The starting design is a 66-residue minibinder whose two helices lie against an MCM winged-helix domain-containing protein from Methanobrevibacter. All structures and outcomes here are computed, and none is measured.

Target: MKTITKKEKKVLDQIRKFDEDYDGDIPQEVLQSELQIHEYQLYEILNSLKRKGIIEYDDNRVKLLDIKEKINTVDSKQDVIDAEIDQIEEKSIELIKSIVHDGVVPKYVLEGNLLYGPLKLSDFRMYHVVISLTNKGIIKPVLRYGEQYYRLMLTEED

Starting binder: NELEEFYEFLLDMRRTHIRSYQYKMQQAIQKGDAEKMIEIKSRFVKLMAKLEKLIAEVEEEIREEQ

Predicted starting complex, target first:
């Protein structure tokens, strides 16, 4: 069983509507225009659907897959964040632990390691992880001499 | 408004991308890791191309709503 967000369902529903009209080869620009969302937001949703095995998405072209699994939709943004990022969040926390010094790390260091390190998160995915960890109280933004840092709030026993 | 908030988010992301790139590239240079230097630059170019295109589109949408 696969779980998607309300926003992902909106995009998927539009893909389903266009499936016959575009013979299973839907240009991303067509979806962007119809949904009236920005390219970056659409890009991240399409990659999420691709990662979940619901669509093919390559070269700005979308194809709906014939999946056998049932798809459940969740209404809450917090429920989606919790369901989607368990593994990514876990790996991100381990990465953050490896780069903090005296419990803190500069913003550009943390985000640079998420973007260019072993996880290679997309821009949008990286920002979602940082927001999720902040909302959960795992990291906390702090200002130090006019520069933004994050403090790791986890204990070693967590 | 949501469009202007999204625009400010993109500008902040661009600023951080540049600084994050400089930091990671400096690390790769200090280690003499040429493969990592090439990888970091290639990824930065791809990320910035997408981000700059999106920023330009948002700027145009803001002008058209005026």
């Amino acid at each position: 069983m696969k779980t998607i967000t309300k926003k992902e369902k909106k995009v998927l529903d539009q893909i389903r509507k266009f499936d016959e009209d575009y013979d299973g080869d839907i240009p991303q620009e067509v979806l962007q225009s119809e949904l009236q969302i920005h390219e970056y937001q659409l890009y991240e949703i399409l990659n999420s659907l691709k990662r979940k095995g619901i669509i093919e998405y390559d070269d700005n072209r979308v194809k709906l897959l014939d999946i056998k699994e049932k798809i459940n939709t969740v209404d809450s943004k917090q429920d989606v964040i919790d369901a989607e990022i368990d593994q990514i969040e876990e790996k991100s926390i381990e990465l953050i632990k490896s780069i903090v010094h005296d419990g803190v790390v500069p913003k550009y260091v943390l985000e640079g390691n998420l973007l260019y390190g072993p996880l290679k998160l997309s821009d949008f995915r990286m920002y979602h992880v940082v927001i999720s960890l902040t909302n959960k109280g795992i990291i906390k933004p702090v200002l130090r001499y006019g520069e933004q840092y994050y403090r790791l709030m986890l204990t070693e026993e967590d | 408004n949501e469009l202007e908030e999204f625009y400010e988010f993109l500008l902040d992301m661009r600023r951080t991308h540049i600084r994050s790139y400089q930091y990671k590239m400096q690390q790769a240079i200090q280690k003499g890791d040429a493969e990592k230097m090439i990888e970091i630059k290639s990824r930065f170019v791809k990320l910035m191309a997408k981000l700059e295109k999106l920023i330009a589109e948002v700027e145009e949408e803001i002008r058209e709503e005026q």

The binder's first helix runs along the target's Lys107 to Tyr116, with salt bridges from binder Asp12 to Lys107 and from binder Arg19 to Glu147. The second helix meets target Tyr116 and the loop around Lys120. Farther off, binder Phe6, Leu54 and Val58 reach a patch around the target's His38 and Tyr40. Residues numbered above 100 always belong to the target. Each variant is made from the best design so far, called the working design.

We begin with L3T/H17W, in the first helix. Binder Leu3 only grazes target His38, while His17 lies against Leu115 and Asp123 and hydrogen-bonds to the latter. Set against the working design, the variant is predicted to be an equivalent binder, and it is not kept. The binder adopts a different pose: Thr3 has no lasting contact, and Trp17 meets Val109, Gly112, Asn113 and Tyr116, hydrogen-bonding to Asn113. The new contacts may simply offset the old.

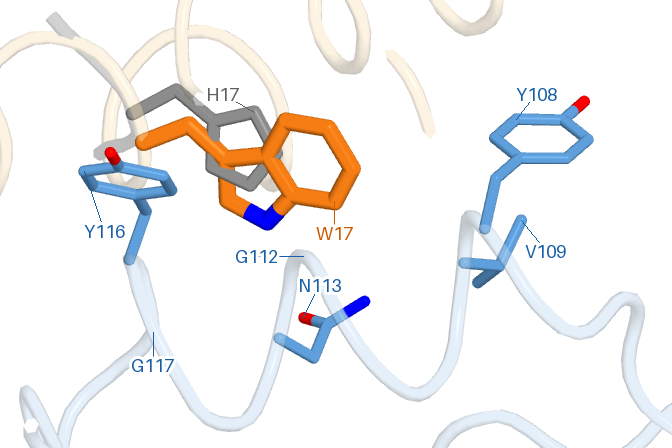
H17W near target Val109, Gly112, Asn113 and Tyr116, with the old side chain gray, the new one orange and target residues blue. In every panel, a dashed line is a polar contact in that particular model; only those that persist from model to model count as bonds in the text.

H17A/R43L changes that histidine together with Arg43 of the second helix, which rests against Tyr116 and Lys120 and hydrogen-bonds to the backbone of Leu115, Lys120 and Leu121. Modelled with the target, the variant seems a weaker binder. No reliable pose emerges. Neither new side chain can hydrogen-bond, a plausible cause, though the blame cannot be divided.

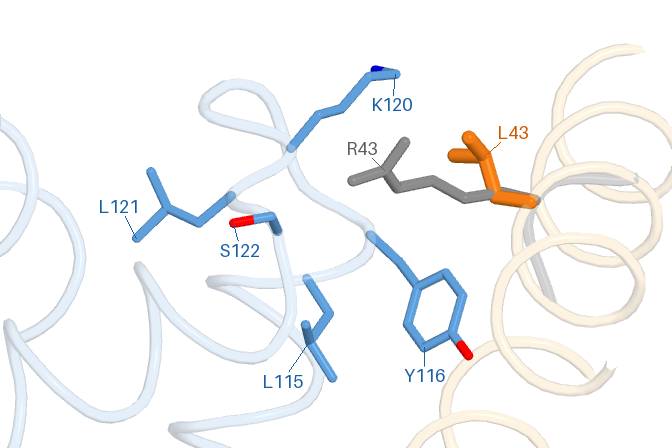
R43L beside target Leu115, Tyr116, Lys120 and Leu121.

L54F enlarges a second-helix leucine that touches target Tyr40. Its predicted binding is probably indistinguishable from the working design's. The ring reaches Phe124 instead, and binder Thr16 loses contact with Glu111, so this looks like an even trade.

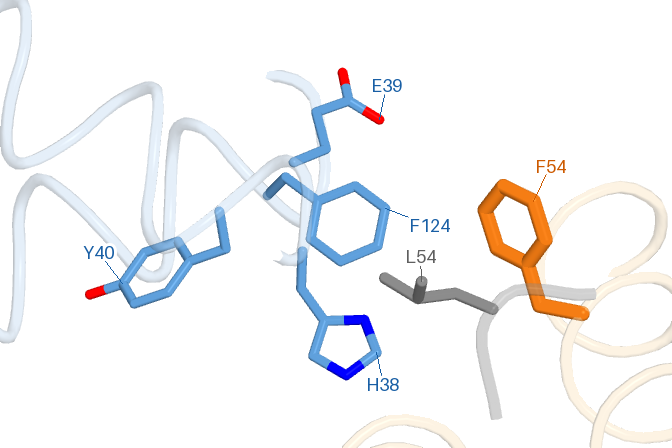
L54F with target His38, Tyr40 and Phe124.

R19F/S20L alters two neighbors in the first helix. Arg19 leans on Tyr108 and pairs with Glu147, and Ser20 hydrogen-bonds to the backbone of Tyr108 and Gly112. The edits are predicted to make the design bind far worse, and its placement becomes uncertain. Phenylalanine cannot form the salt bridge, and leucine may be too bulky so near the target's backbone. Either could be responsible.

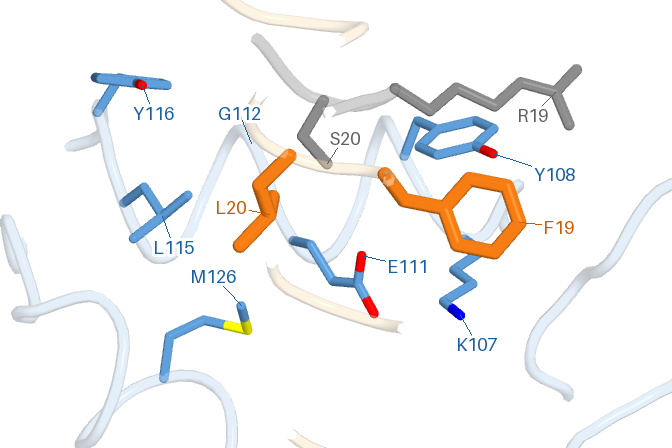
R19F/S20L facing target Tyr108, Glu111 and Gly112.

L47P replaces a leucine in the middle of the second helix that contacts Tyr116. This variant is expected to be a much weaker binder, and it has no dependable pose. Proline lacks the backbone NH that a helix needs, so it probably distorts the segment that also carries Arg43.

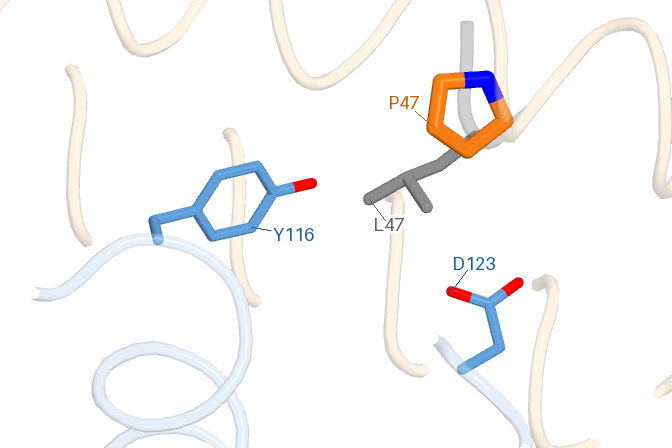
L47P near target Tyr116 and Asp123.

In Y21D/E57Y, binder Tyr21 starts out against Tyr116, while Glu57 has no regular partner on the target. The modelled variant appears to bind more weakly, and its position is unresolved. Putting a charge where a ring met Tyr116 is a reasonable suspect, but the second edit prevents a firm conclusion.

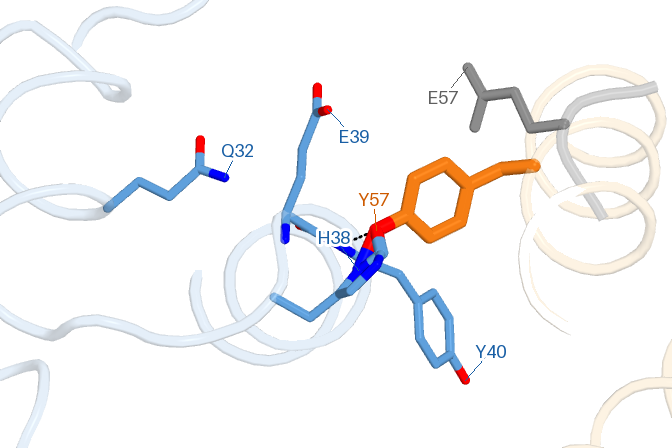
E57Y near target His38, Glu39 and Tyr40.

L47N gives the leucine beside Tyr116 a polar replacement of similar size. Predicted binding is probably unchanged. Asn47 touches Asp123 instead. Evidently leucine is dispensable here, which supports reading the proline result as a backbone problem.

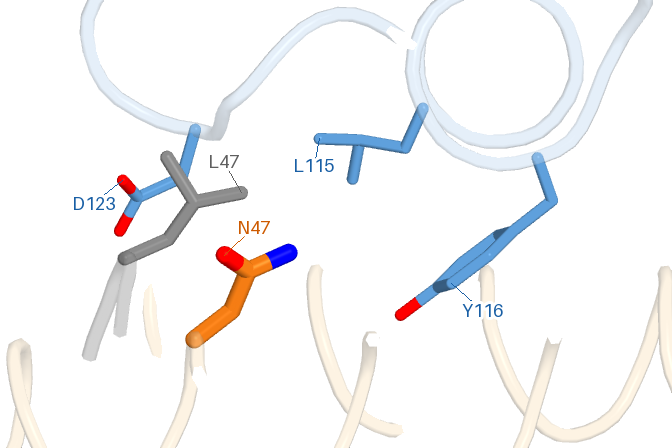
L47N with target Leu115, Tyr116 and Asp123.

K53N edits a second-helix lysine that makes no sustained contact with the target. The design is predicted to bind no differently. Asparagine finds no partner either, so the position seems to lie outside the interface.

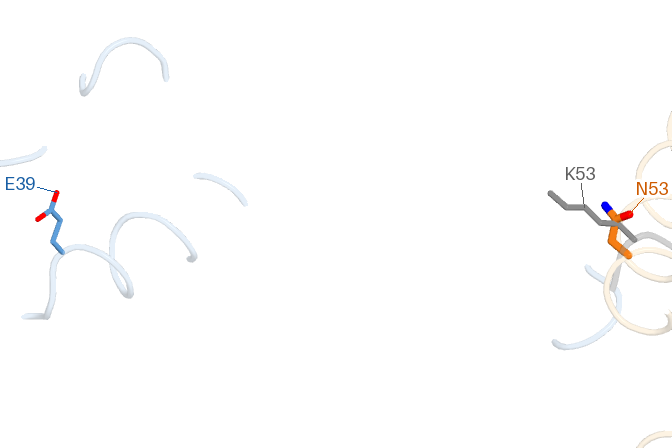
K53N with target Glu39.

H17Q changes only the histidine that lies against Leu115 and hydrogen-bonds to Asp123. Compared with the working design, it is predicted to be a far weaker binder. It cannot be placed with confidence. Glutamine can also hydrogen-bond, so polarity alone seems insufficient. A flat ring may matter, which would fit the tolerance of tryptophan, albeit in another pose.

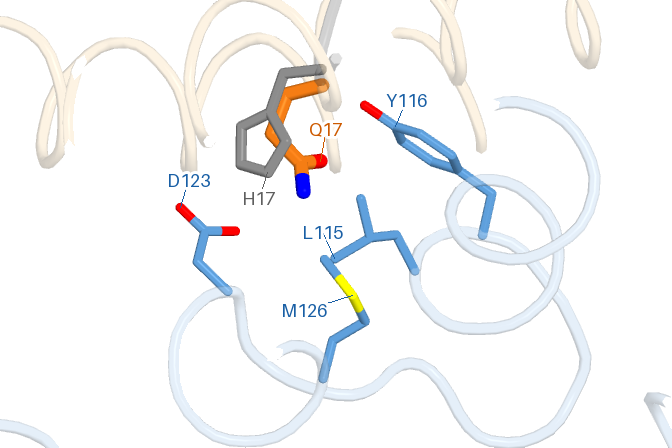
H17Q near target Leu115, Tyr116 and Asp123.

F9T/R19V replaces binder Phe9, which touches Tyr127, and Arg19, the partner of Tyr108 and Glu147. In the model it seems to bind less well, with no settled pose. The salt bridge is again impossible, and both new residues are β-branched, a shape that helices disfavor. Arg19 is implicated a second time, though still alongside another edit.

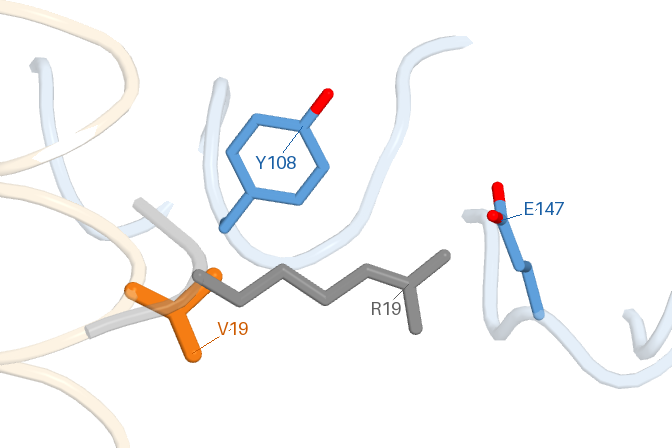
R19V beside target Tyr108 and Glu147.

D12W exchanges the first-helix aspartate that pairs with Lys107. Predicted binding is probably far looser than the working design's, and no trustworthy pose is found. The lost charge pair, the bulk of tryptophan or both could explain it.

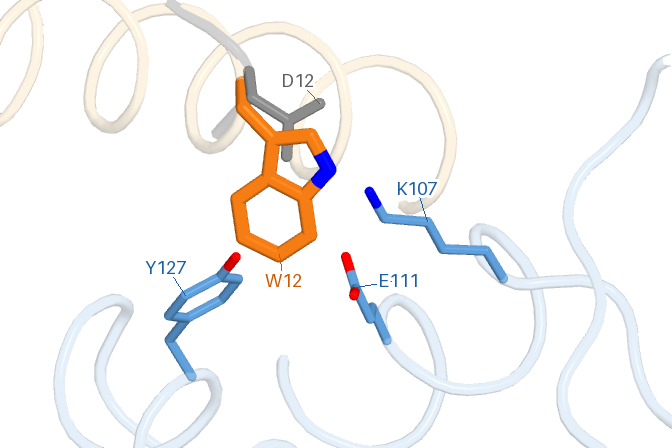
D12W with target Lys107, Glu111 and Tyr127.

F6Y adds a hydroxyl to a first-helix ring that rests against target His38 and Gln41. The edit is expected to leave binding about the same. Tyr6 holds no steady contact, and several others reshuffle: binder His17 and Ser20 gain Tyr116, while binder Tyr21 and Ile40 lose it. As with L54F, the patch around target His38 appears to contribute little.

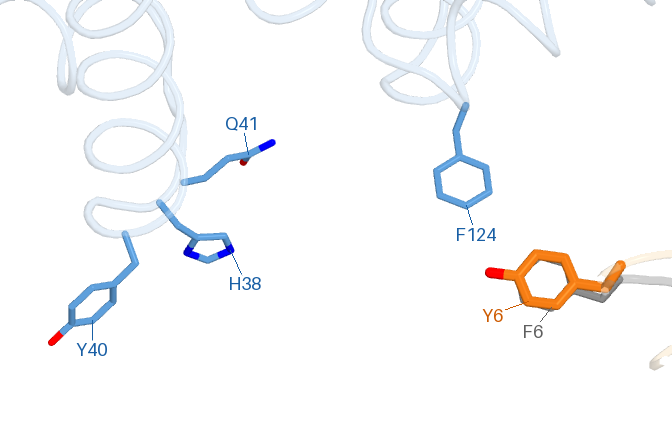
F6Y near target His38, Tyr40 and Gln41.

R43F/K53R changes the arginine that bonds to the backbone of Leu115, Lys120 and Leu121, along with the unengaged Lys53. The variant is predicted to be a much weaker binder, and its pose is undetermined. Since position 53 accepted asparagine, suspicion falls on Phe43, whose ring cannot donate those hydrogen bonds.

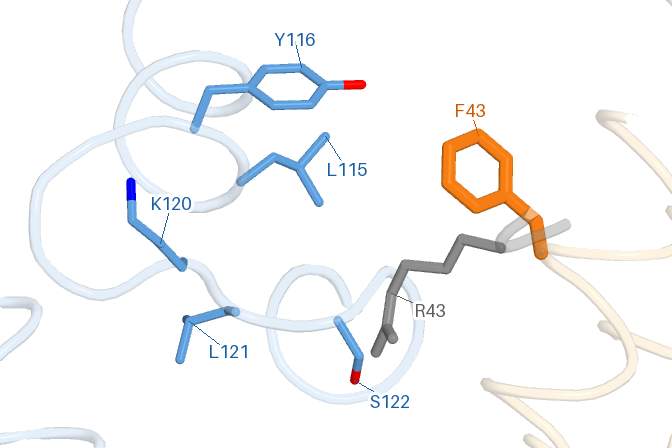
R43F beside target Leu115, Tyr116, Lys120 and Leu121.

L47F puts an aromatic ring in place of the leucine that touches Tyr116. Modelled in the complex, it is seemingly a stronger binder, and it becomes the working design. Phe47 reaches Asp123, Phe124 and Tyr127. Binder His17 gains hydrogen bonds to Tyr116 and Tyr127 but stops resting against Asp123, while Phe9 leaves Tyr127 and Thr16 leaves Glu111. The ring probably fills space that neither leucine nor asparagine can cover.

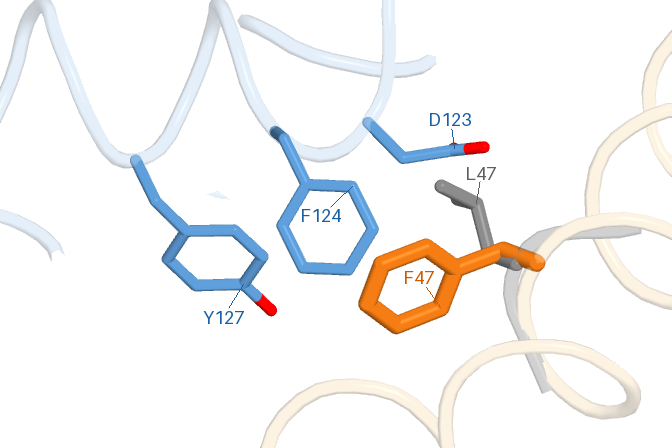
L47F with target Asp123, Phe124 and Tyr127.

R43I changes Arg43 alone, which now contacts Tyr116 and bonds to the backbone of Leu115 and Leu121. The prediction is that binding is probably much looser, and no convincing pose remains. This isolates what the paired edits suggested: a hydrophobic side chain seems unable to replace a long donor that reaches backbone carbonyls.

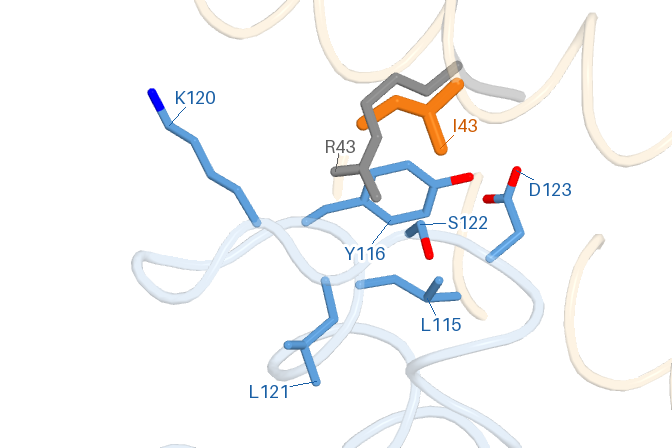
R43I near target Leu115, Tyr116 and Leu121.

K24F replaces a first-helix lysine that lies over Gly112 and Tyr116 and hydrogen-bonds to Asn113. The edit is predicted to make the design bind better, and it is carried forward with L47F. Phe24 covers all three residues, and the pose shifts. Binder His17 loses its contact with Leu115 and its bond to Tyr116, Ser20 loses its bond to Gly112, and Lys36 comes close to Lys120. Glycine leaves the target's helix surface open, and a flat ring probably covers it better than a flexible lysine.

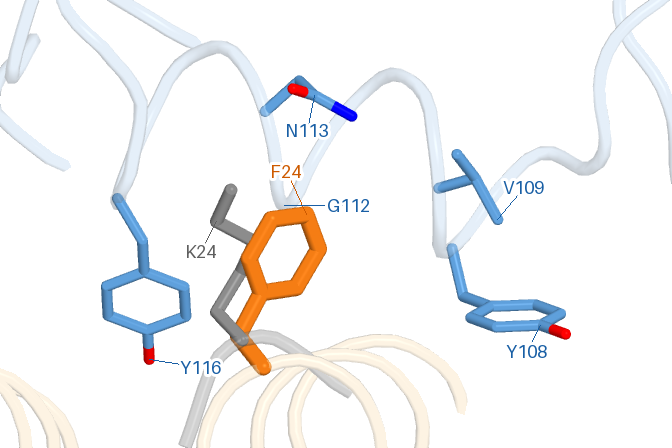
K24F with target Gly112, Asn113 and Tyr116.

Y23F removes the hydroxyl from a first-helix tyrosine that contacts Tyr108 and Val109. The variant is computed to be an equivalent binder, so tyrosine stays. Phe23 keeps only Tyr108, and binder His17 loses its bond to Tyr127. The ring presumably supplies most of what this position offers.

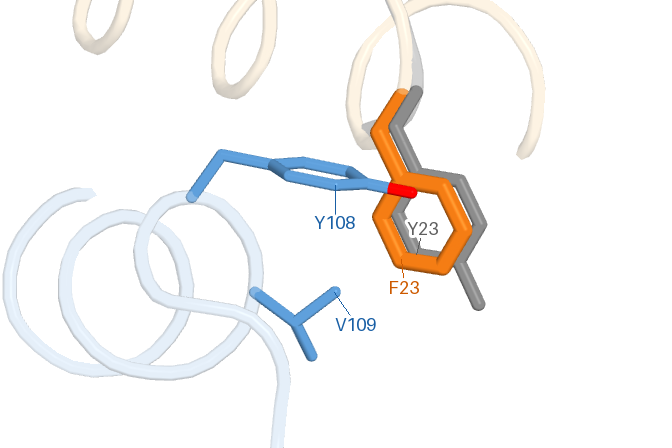
Y23F beside target Tyr108 and Val109.

F9Q/K36A edits one residue in each helix. Phe9 by now has no stable target contact, and Lys36 hydrogen-bonds to the backbone of Tyr116 while sitting near the positive Lys120. The modelled variant appears to be a stronger binder, and both edits join the working design. Neither new residue engages the target. Relief of charge repulsion may outweigh the lost hydrogen bond, and glutamine may suit a site no longer in the interface, but neither edit is tested alone.

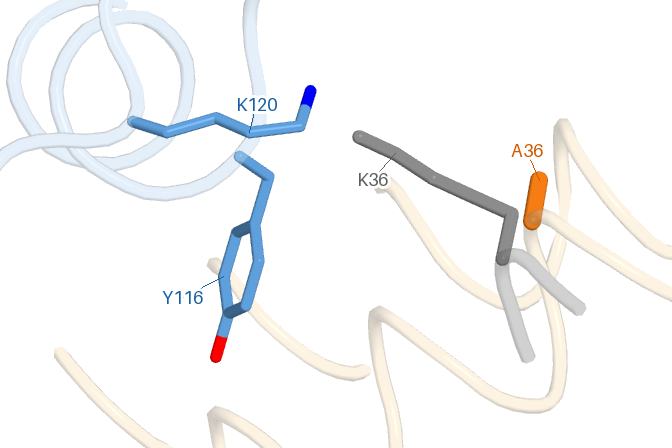
K36A near target Tyr116 and Lys120.

H17Q returns in this altered setting, where the histidine's contact is a hydrogen bond to Tyr127. Predicted binding is probably looser than the working design's, so histidine stays. Gln17 bonds to both Glu111 and Tyr127, and binder Ser20 regains its bond to Gly112, while Phe47 trades Tyr116 and Ser122 for Phe124 and Tyr127. The added hydrogen bonds do not explain the decline. The lost ring or the rearrangement around Phe47 might.

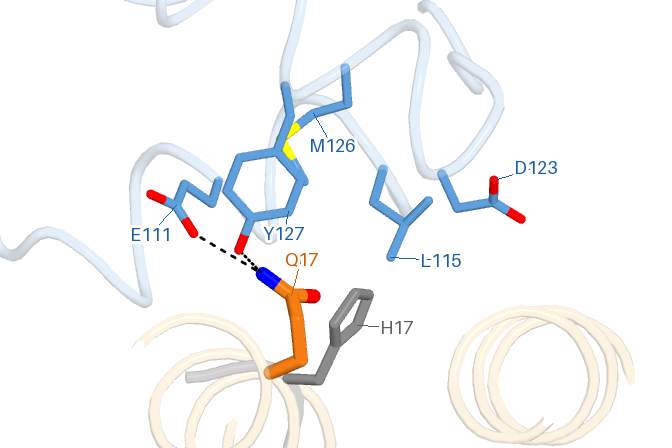
H17Q with target Glu111, Asp123 and Tyr127.

The best design overall is therefore F9Q/K24F/K36A/L47F. It is predicted to bind far better than the start, and its interface is modelled with confidence.

Final binder: NELEEFYEQLLDMRRTHIRSYQYFMQQAIQKGDAEAMIEIKSRFVKFMAKLEKLIAEVEEEIREEQ

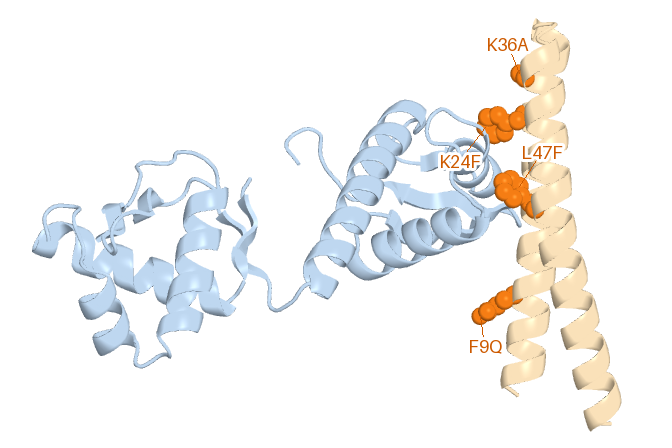
The final complex, with the target pale blue, the binder pale orange and the side chains that differ from the start as orange spheres.

The predictions favor a binder centered on the target's Lys107 to Tyr127, with aromatic rings around Tyr116. Phe24 covers Gly112, Asn113 and Tyr116, and Phe47 finally lies against Leu115, Tyr116, Ser122 and Asp123. Binder Ile40 adds to the cover of Tyr116, and either tyrosine or phenylalanine serves at binder position 23, beside Tyr108.

Around these rings, the predictions favor specific polar residues on the binder: Arg43 for the backbone of Leu115, Lys120 and Leu121, Asp12 for Lys107, and histidine over glutamine at position 17, near Tyr127. Arg19, paired with Glu147, and the small Ser20, bonded to Tyr108's backbone, also look worth keeping, although they are changed only in paired edits. Binder Lys50 forms a further, untested salt bridge with Asp123.

The predictions disfavor hydrophobic replacements for these polar anchors, proline within the second helix, and possibly a positive charge at binder position 36, near Lys120. The edits tried at binder positions 6, 53 and 54, away from the central patch, make little predicted difference.